# Nanobody recognition of an Aquitalea DUF4936 protein

The target is a DUF4936 domain-containing protein from Aquitalea, and the sequence used may represent one domain of it. The site is mostly helical, mixing nonpolar side chains with glutamines, and includes loops that carry acidic residues.

Target sequence: MSCTVYVYFKIDPASGRQLLPALRQMQAALAVDGIRASLLRRADEAAAAPVQTWMEVYQGVEDVAQFRQQMQQALACFVGVEQMPPRHLECFQPLE

Starting nanobody, 125 residues: QVQLQESGGGLVQAGGSLRLSCAASGRPLRYFDVGWFRQAPGKEREFVAAIFYNDGSTKYVDSVKGRFTISRDNSKNTVYLEMNSLKPEDTAVYYCGAIFQSLRGYIPPSSYTYWGQGTQVTVSS

Predicted structure:
């Protein structure tokens, strides 16, 4: 059963600019075995807002429990766990 | 970014030995599954050996079992392929590949995200 995993967090723009290259590399590493990754910002927030909402999206996740573990390892490898604000994870399945 | 560089290839007589190195830069290889592949002229790239990120377990194609050994040195961020009892059939360009913790497979080259440029191994009769 394929799921989409959403991970969102709040981040200030300066920290976001600093972390963005590492976040992109983390997502590229996780985009294997049919998983597709993207990084979004909440559309109804100003780009210069003092706090922004960002969302990581991972489509085609077949084993969510294993993928959660892989995400934690990728965060440690590419970004550093202490560099990230609290992240919130939600998983969804297709209604079809 | 993970960058991989193979070294250690060369010309060797049948029965000889070589040690290939796959040195990584950018990220610690201990987080990745690493595989060795080879490609002879006119053939597709084929799996040789893999070492897994989680427990360091290894897999080999049957034709190299007992002759080749894959290992990892995390302090040097390097994966090795020790090749003993080399045969002319082992002649190929050897590539190392890496993937971040594959869920599905280690044999198809299409499973791997990062590749080195390759090192030539030539085994003369």

Numbering runs sequentially along each chain and follows no antibody scheme. All structures and binding effects described here come from computation, not experiment.

Initially, the nanobody's CDR1 lies against target Cys77 and Phe78, while CDR3 extends from the helices to target Asp33 and Glu62. Each variant alters the nanobody and is compared with the working design, the best so far. Its substitutions carry forward only if it does better.

## 1. S102A

S102A is predicted to impair binding severely. In CDR3, Ser102 hydrogen-bonds to target Asp33. The variant cannot be placed reliably on the target, and since alanine is essentially serine without its hydroxyl, that group probably helps secure the loop.

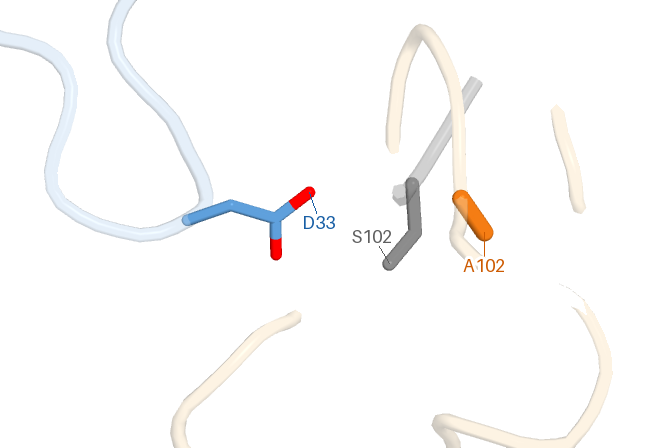
S102A beside target Asp33, overlaid on the earlier pose, with the old side chain gray, the new one orange and target residues blue. Only one of the repeated predictions is pictured each time, with dashes for its possible hydrogen bonds; the description keeps to bonds found in a majority of the models.

## 2. L103A+T113I

The CDR3 pair L103A+T113I is expected to reduce affinity greatly. Leu103 rests against target Gln66 and bonds to target Asp33 through its backbone, while Thr113 only grazes target Val32. Alanine offers less packing surface and isoleucine removes a hydroxyl, but no dependable complex emerges, and either could be responsible.

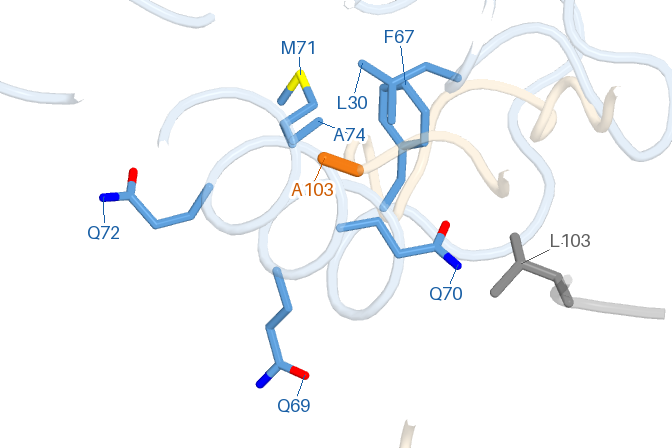
L103A overlaid on the earlier pose, with target residues including Leu30, Phe67 and Gln70.

## 3. F100W

F100W underperforms in silico. Phe100 of CDR3 nestles among target Ala29, Leu30, Gln70, Gln73, Ala74 and Phe78. Tryptophan preserves aromatic character, yet its placement is uncertain, suggesting that the larger double ring fits this surface less well.

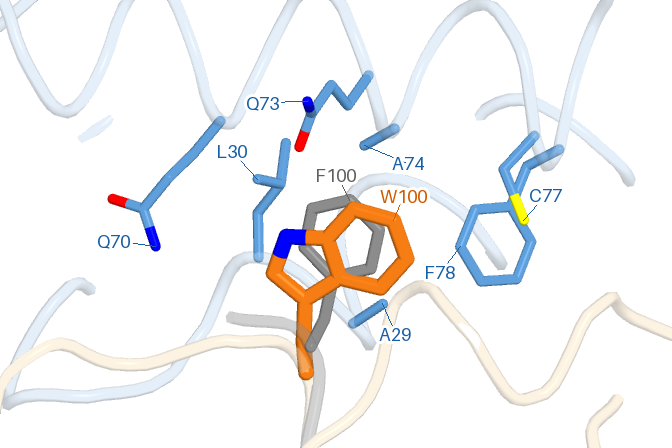
F100W with target residues including Ala29, Leu30, Ala74 and Phe78.

## 4. F100R+Y114W

F100R+Y114W is expected to be a much weaker binder, and its orientation is unresolved. Arginine brings charge to the largely nonpolar seat of Phe100, while tryptophan enlarges CDR3's Tyr114, which only brushes target Ala29. Burying a charge would be costly, although the two effects cannot be separated.

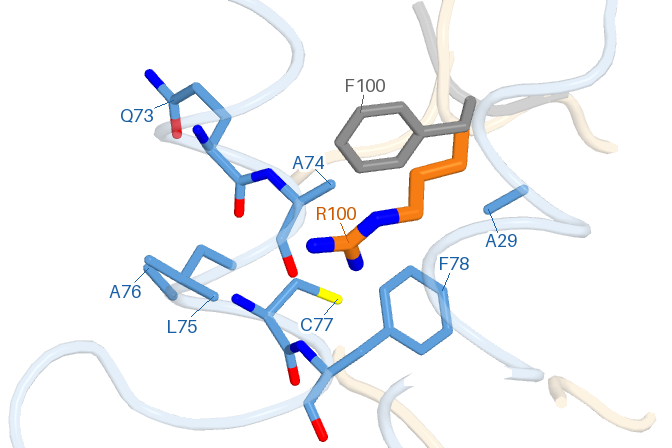
F100R overlaid on the earlier pose, near target Ala29, Ala74, Cys77 and Phe78.

## 5. F100G

F100G is predicted to weaken binding drastically, leaving no well-defined complex. Glycine removes the ring that spans target Leu30, Ala74 and Phe78, and it makes the backbone more flexible. Taken with the tryptophan result, this suggests a space that needs filling but has a size limit.

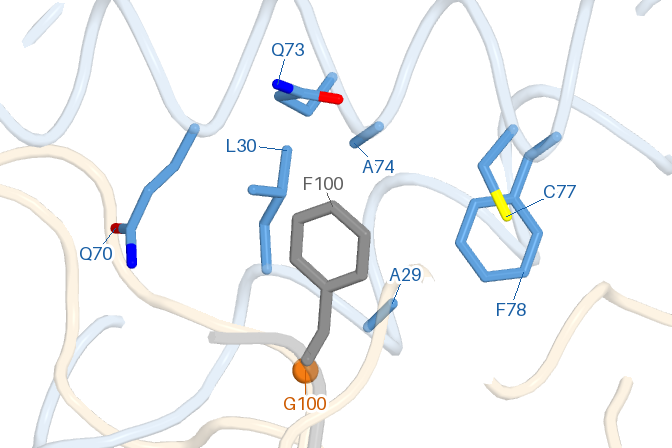
F100G overlaid on the earlier pose, among target Ala29, Leu30, Ala74 and Phe78.

## 6. R104G

R104G underperforms by a wide margin in silico. Arg104 of CDR3 packs and hydrogen-bonds with target Asp33 and forms a salt bridge with target Glu62. The variant has no settled position, plausibly because glycine both removes a charge suited to this acidic patch and loosens the loop.

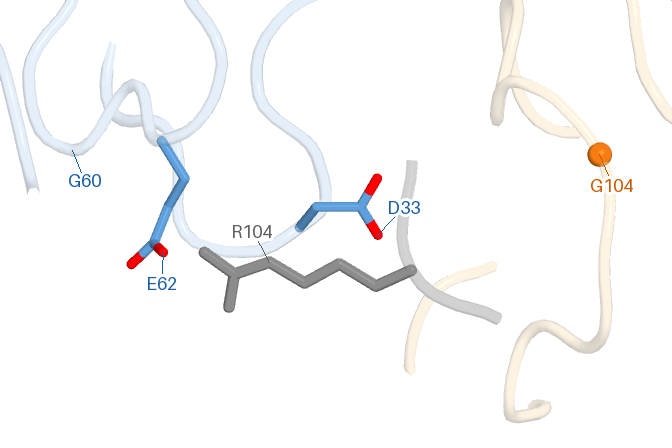
R104G overlaid on the earlier pose, with target Asp33, Gly60 and Glu62.

## 7. R27Y+F32I

A steep loss of affinity is expected for R27Y+F32I. Both original CDR1 residues lie against target Cys77 and Phe78, and Arg27 also hydrogen-bonds to target Gln25. The pair introduces a ring at one position and removes one at the other. With no trustworthy arrangement to inspect, neither change can be singled out.

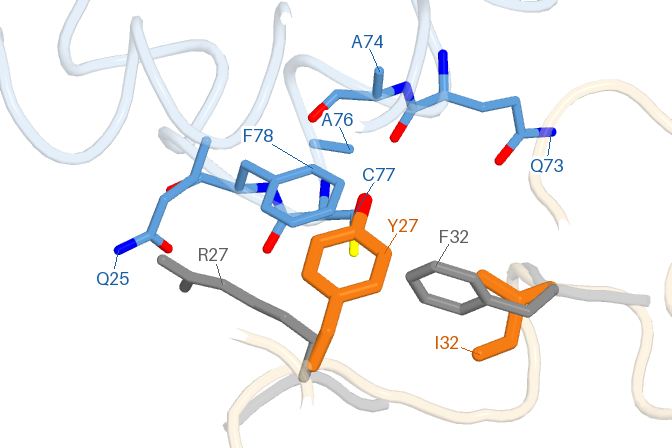
R27Y+F32I overlaid on the earlier pose, near target Gln25, Cys77 and Phe78.

## 8. F32M

F32M is predicted to impair binding sharply, and the complex becomes uncertain. Methionine is hydrophobic, but its flexible chain may be a poor replacement for the flat face that the nanobody's Phe32 presents to target Cys77 and Phe78.

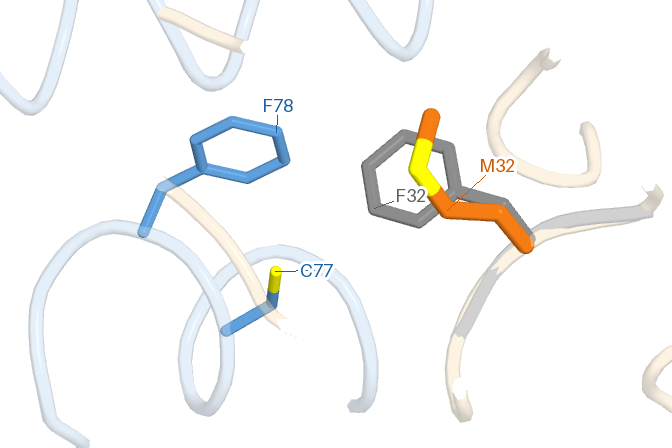
F32M overlaid on the earlier pose, beside target Cys77 and Phe78.

## 9. T113L

T113L is expected to be a far weaker binder, with no reliable placement. The marginal contact between Thr113 and target Val32 does not explain so large an effect. Threonine may help shape CDR3, and its replacement could also have contributed to the result for L103A+T113I.

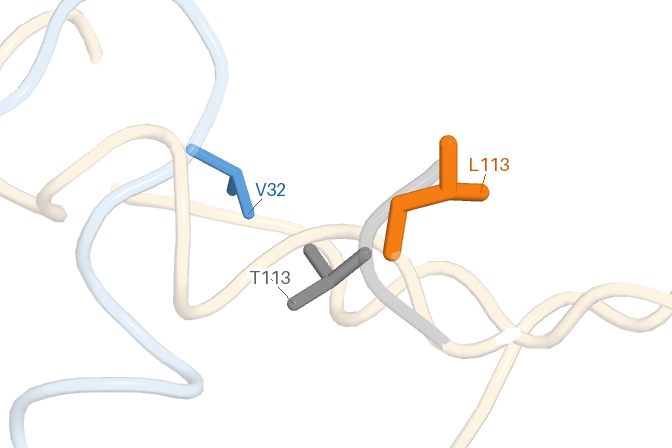
T113L overlaid on the earlier pose, next to target Val32.

## 10. R30S

R30S is predicted to improve binding and joins the working design. Neither arginine nor serine at this CDR1 position touches the target consistently, so direct contacts do not account for the gain. A smaller, uncharged residue may let the loop settle differently.

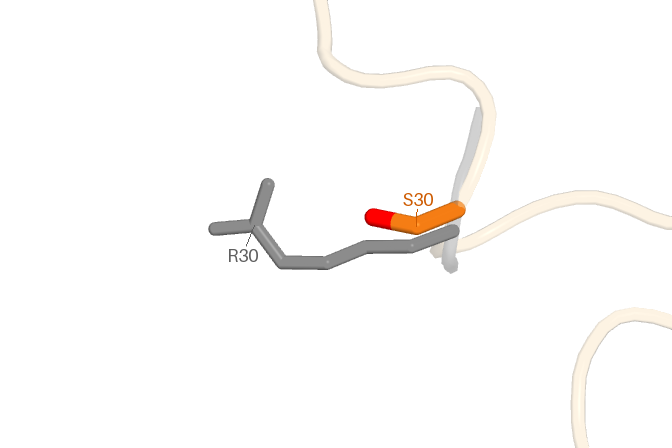
R30S, with no target residue close enough to be drawn.

## 11. R27M

R27M is expected to reduce affinity. In the working design, Arg27 lies against target Cys77 and Phe78 and hydrogen-bonds to target Gln25 and the Phe78 backbone. Methionine is similarly long and flexible but lacks arginine's hydrogen-bond donors, so it may give up those bonds without a compensating fit. Its position remains uncertain.

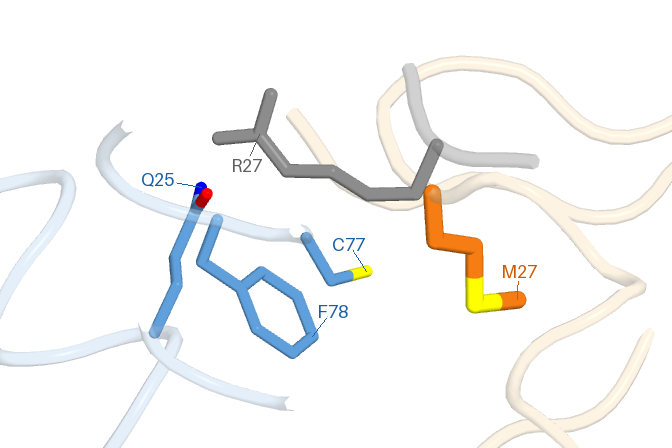
R27M with target Gln25, Cys77 and Phe78.

## 12. R27V+L103Q

R27V+L103Q outperforms the working design in silico, and both substitutions are kept. Val27 gives up arginine's hydrogen bonds but still packs against target Cys77 and Phe78, so those bonds are dispensable in this combination. Gln103 retains leucine's backbone bond to target Asp33 and its packing against target Gln66, and adds a hydrogen bond to Gln66.

Compact valine plausibly suits the nonpolar patch, and glutamine's amide suits a polar partner. Their separate contributions are unknown.

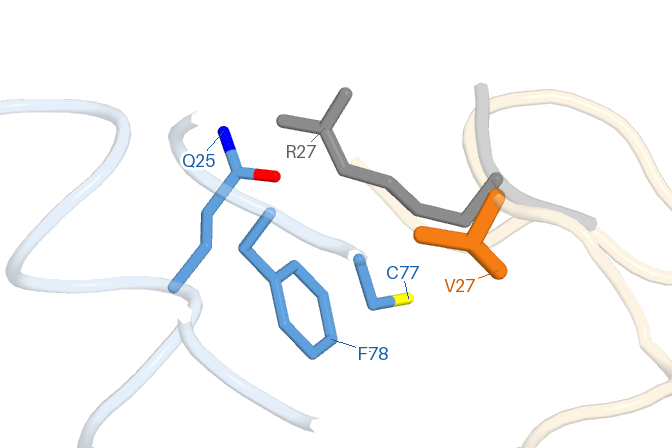
R27V with target Gln25, Cys77 and Phe78.

## 13. F100L

F100L is predicted to weaken binding greatly and yields no convincing complex. Leucine is nonpolar but probably cannot cover the surface that Phe100 reaches, from target Ala29 and Leu30 to Ala74 and Phe78. Shape appears to matter as well as hydrophobicity.

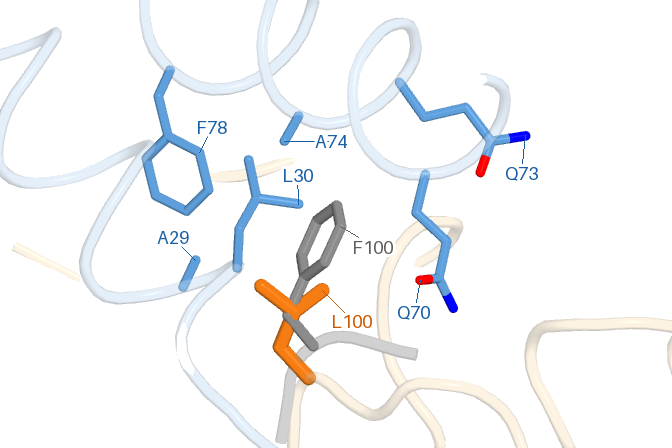
F100L among target Ala29, Leu30, Gln70, Gln73, Ala74 and Phe78.

## 14. F32W

F32W underperforms heavily in silico. Like phenylalanine, Trp32 touches target Phe78, but it trades target Cys77 for Ala29. The nanobody's Pro28 now meets Cys77, while Phe100 loses its contact with Phe78. The larger ring seems to gain ground at the expense of its neighbor in CDR3.

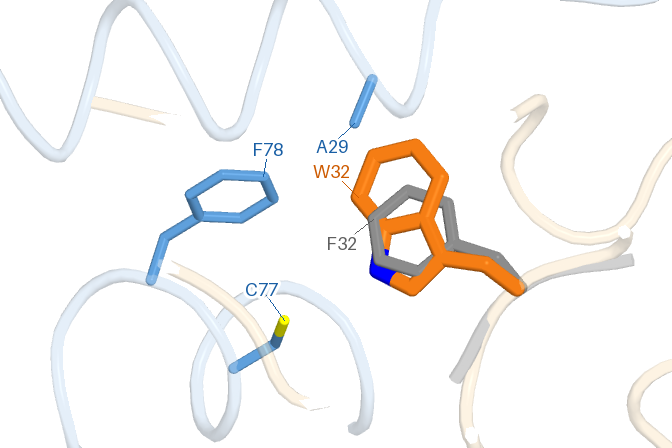
F32W with target Ala29, Cys77 and Phe78.

## 15. P28V+S102Y

P28V+S102Y is expected to reduce affinity markedly, and its binding mode is unclear. Pro28 only skims target Cys77 but may stiffen CDR1. Tyrosine keeps a hydroxyl at position 102, though much farther from the backbone than the one serine offers target Asp33. Either change could disturb the interface.

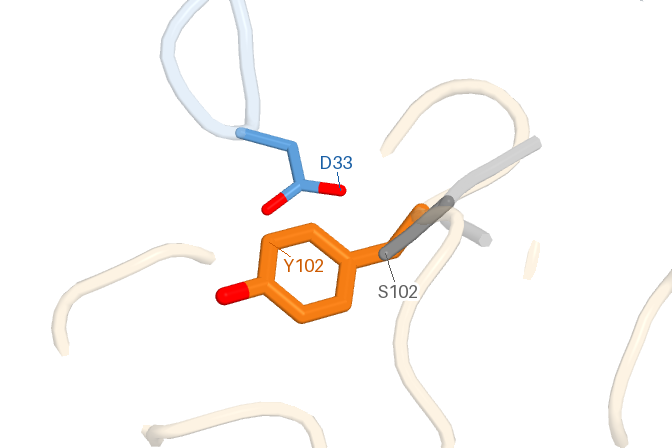
S102Y beside target Asp33.

## 16. R104E

R104E is predicted to impair binding. In this working design, Arg104 packs against target Asp33 and hydrogen-bonds to its backbone, without the earlier salt bridge to target Glu62. Glu104 makes no lasting contact, consistent with repulsion from the acidic patch. The penalty is milder than glycine's on the starting design, perhaps because glutamate keeps the loop more restrained.

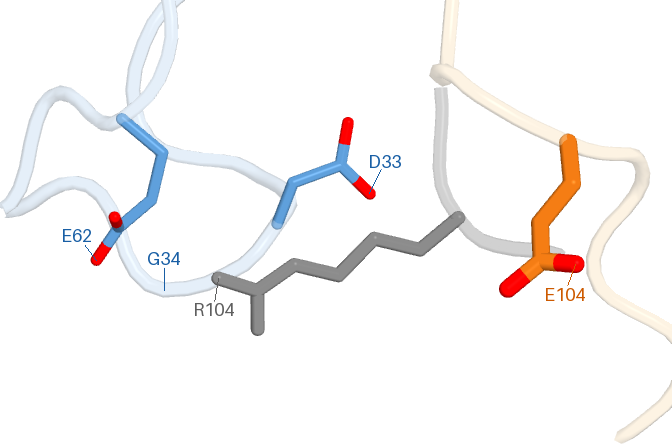
R104E near target Asp33, Gly34 and Glu62.

## 17. Y31S+Y114F

Y31S+Y114F is expected to be a weaker binder. In CDR1, Ser31 loses tyrosine's packing against target Gln73 and Cys77, while Phe114 turns glancing contacts with target Ala29 and Phe78 into firmer ones.

Elsewhere, the nanobody's Val2 engages target Gln25, and its Tyr106 bonds to target Asp33. However, Phe32 leaves target Cys77, Phe100 leaves target Gln70, and Gln103 loses its hydrogen bond to target Gln66. The losses apparently outweigh the gains, though neither substitution is tested alone.

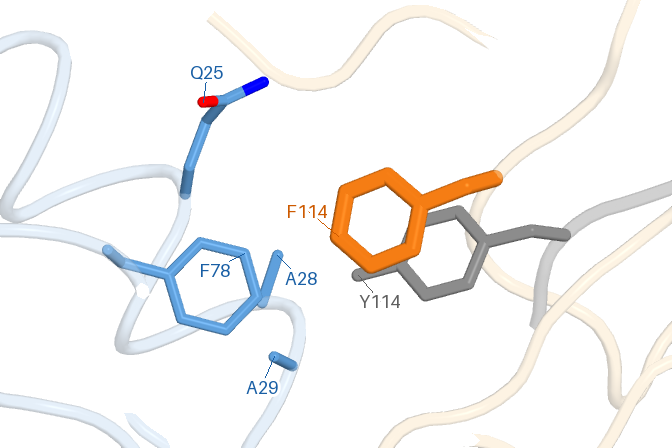
Y114F with target Gln25, Ala28, Ala29 and Phe78.

## 18. I99V

I99V is expected to enhance affinity and enters the working design. Both isoleucine and valine at this CDR3 position pack against target Val32, so the contacts reveal no clear cause. Removing one carbon while keeping a branched, nonpolar side chain may ease the fit next to Phe100.

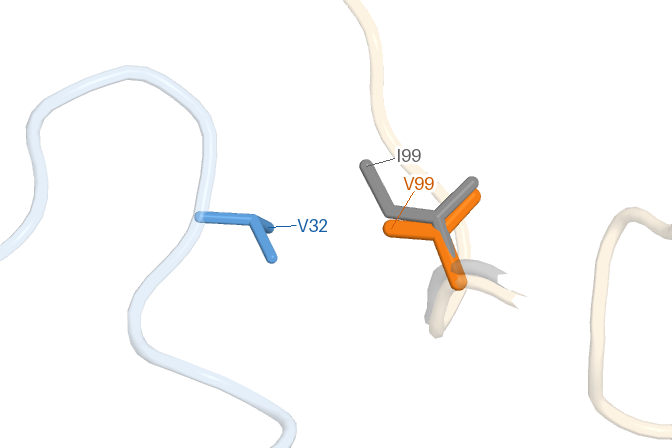
I99V beside target Val32.

## 19. G105L

G105L is predicted to weaken binding substantially. Neither residue maintains contact with the target, which leaves the loss unexplained at the interface. Glycine permits backbone angles unfavorable for leucine, and CDR3 may need them to present the preceding residues to target Asp33.

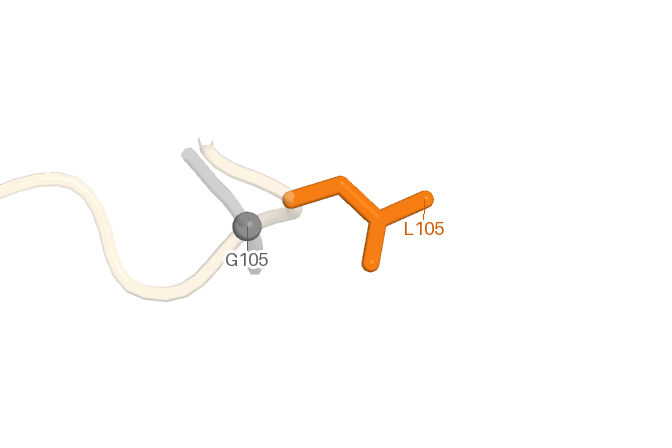
G105L, with no target residue near enough to be drawn.

## The resulting design

The best design overall carries R27V+R30S+I99V+L103Q. It far outperforms the starting nanobody in silico, and its interface is modelled with confidence.

Final sequence: QVQLQESGGGLVQAGGSLRLSCAASGVPLSYFDVGWFRQAPGKEREFVAAIFYNDGSTKYVDSVKGRFTISRDNSKNTVYLEMNSLKPEDTAVYYCGAVFQSQRGYIPPSSYTYWGQGTQVTVSS

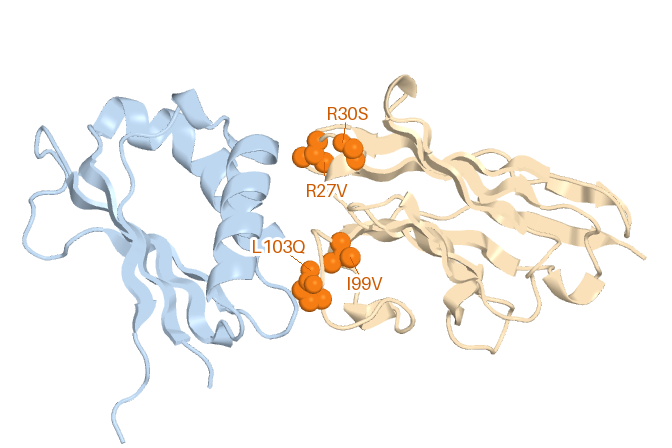
The whole final complex, with the target pale blue, the nanobody pale orange and side chains that differ from the start as orange spheres.

## What the target wants from a binder

On the helices, the predictions favor closely fitted nonpolar groups. The nanobody's Phe100 covers target Ala29, Leu30, Gln73, Ala74 and Phe78, and its Phe32 meets target Cys77 and Phe78. No tested replacement matches phenylalanine at either position, whether larger or smaller. Tyr31 and Val27 extend the packing around target Cys77, although the evidence for each comes from paired substitutions. Against target Val32, the nanobody's Val99 is preferred to isoleucine.

Around target Asp33 and Gln66, the predictions favor hydrogen-bonding partners: a short hydroxyl side chain at nanobody position 102, arginine at 104 and, as part of a pair with Val27, glutamine at 103. Backbone bonds from Gln1 to target Gln25 and from Gln101 to target Gln70 persist in the final model.

The computed results argue against resizing the two phenylalanines, removing the Ser102 hydroxyl, or placing glycine or an acidic residue at 104. They also favor serine over arginine at 30 and disfavor leucine in place of Gly105 or Thr113, positions that matter despite having little or no contact with the target.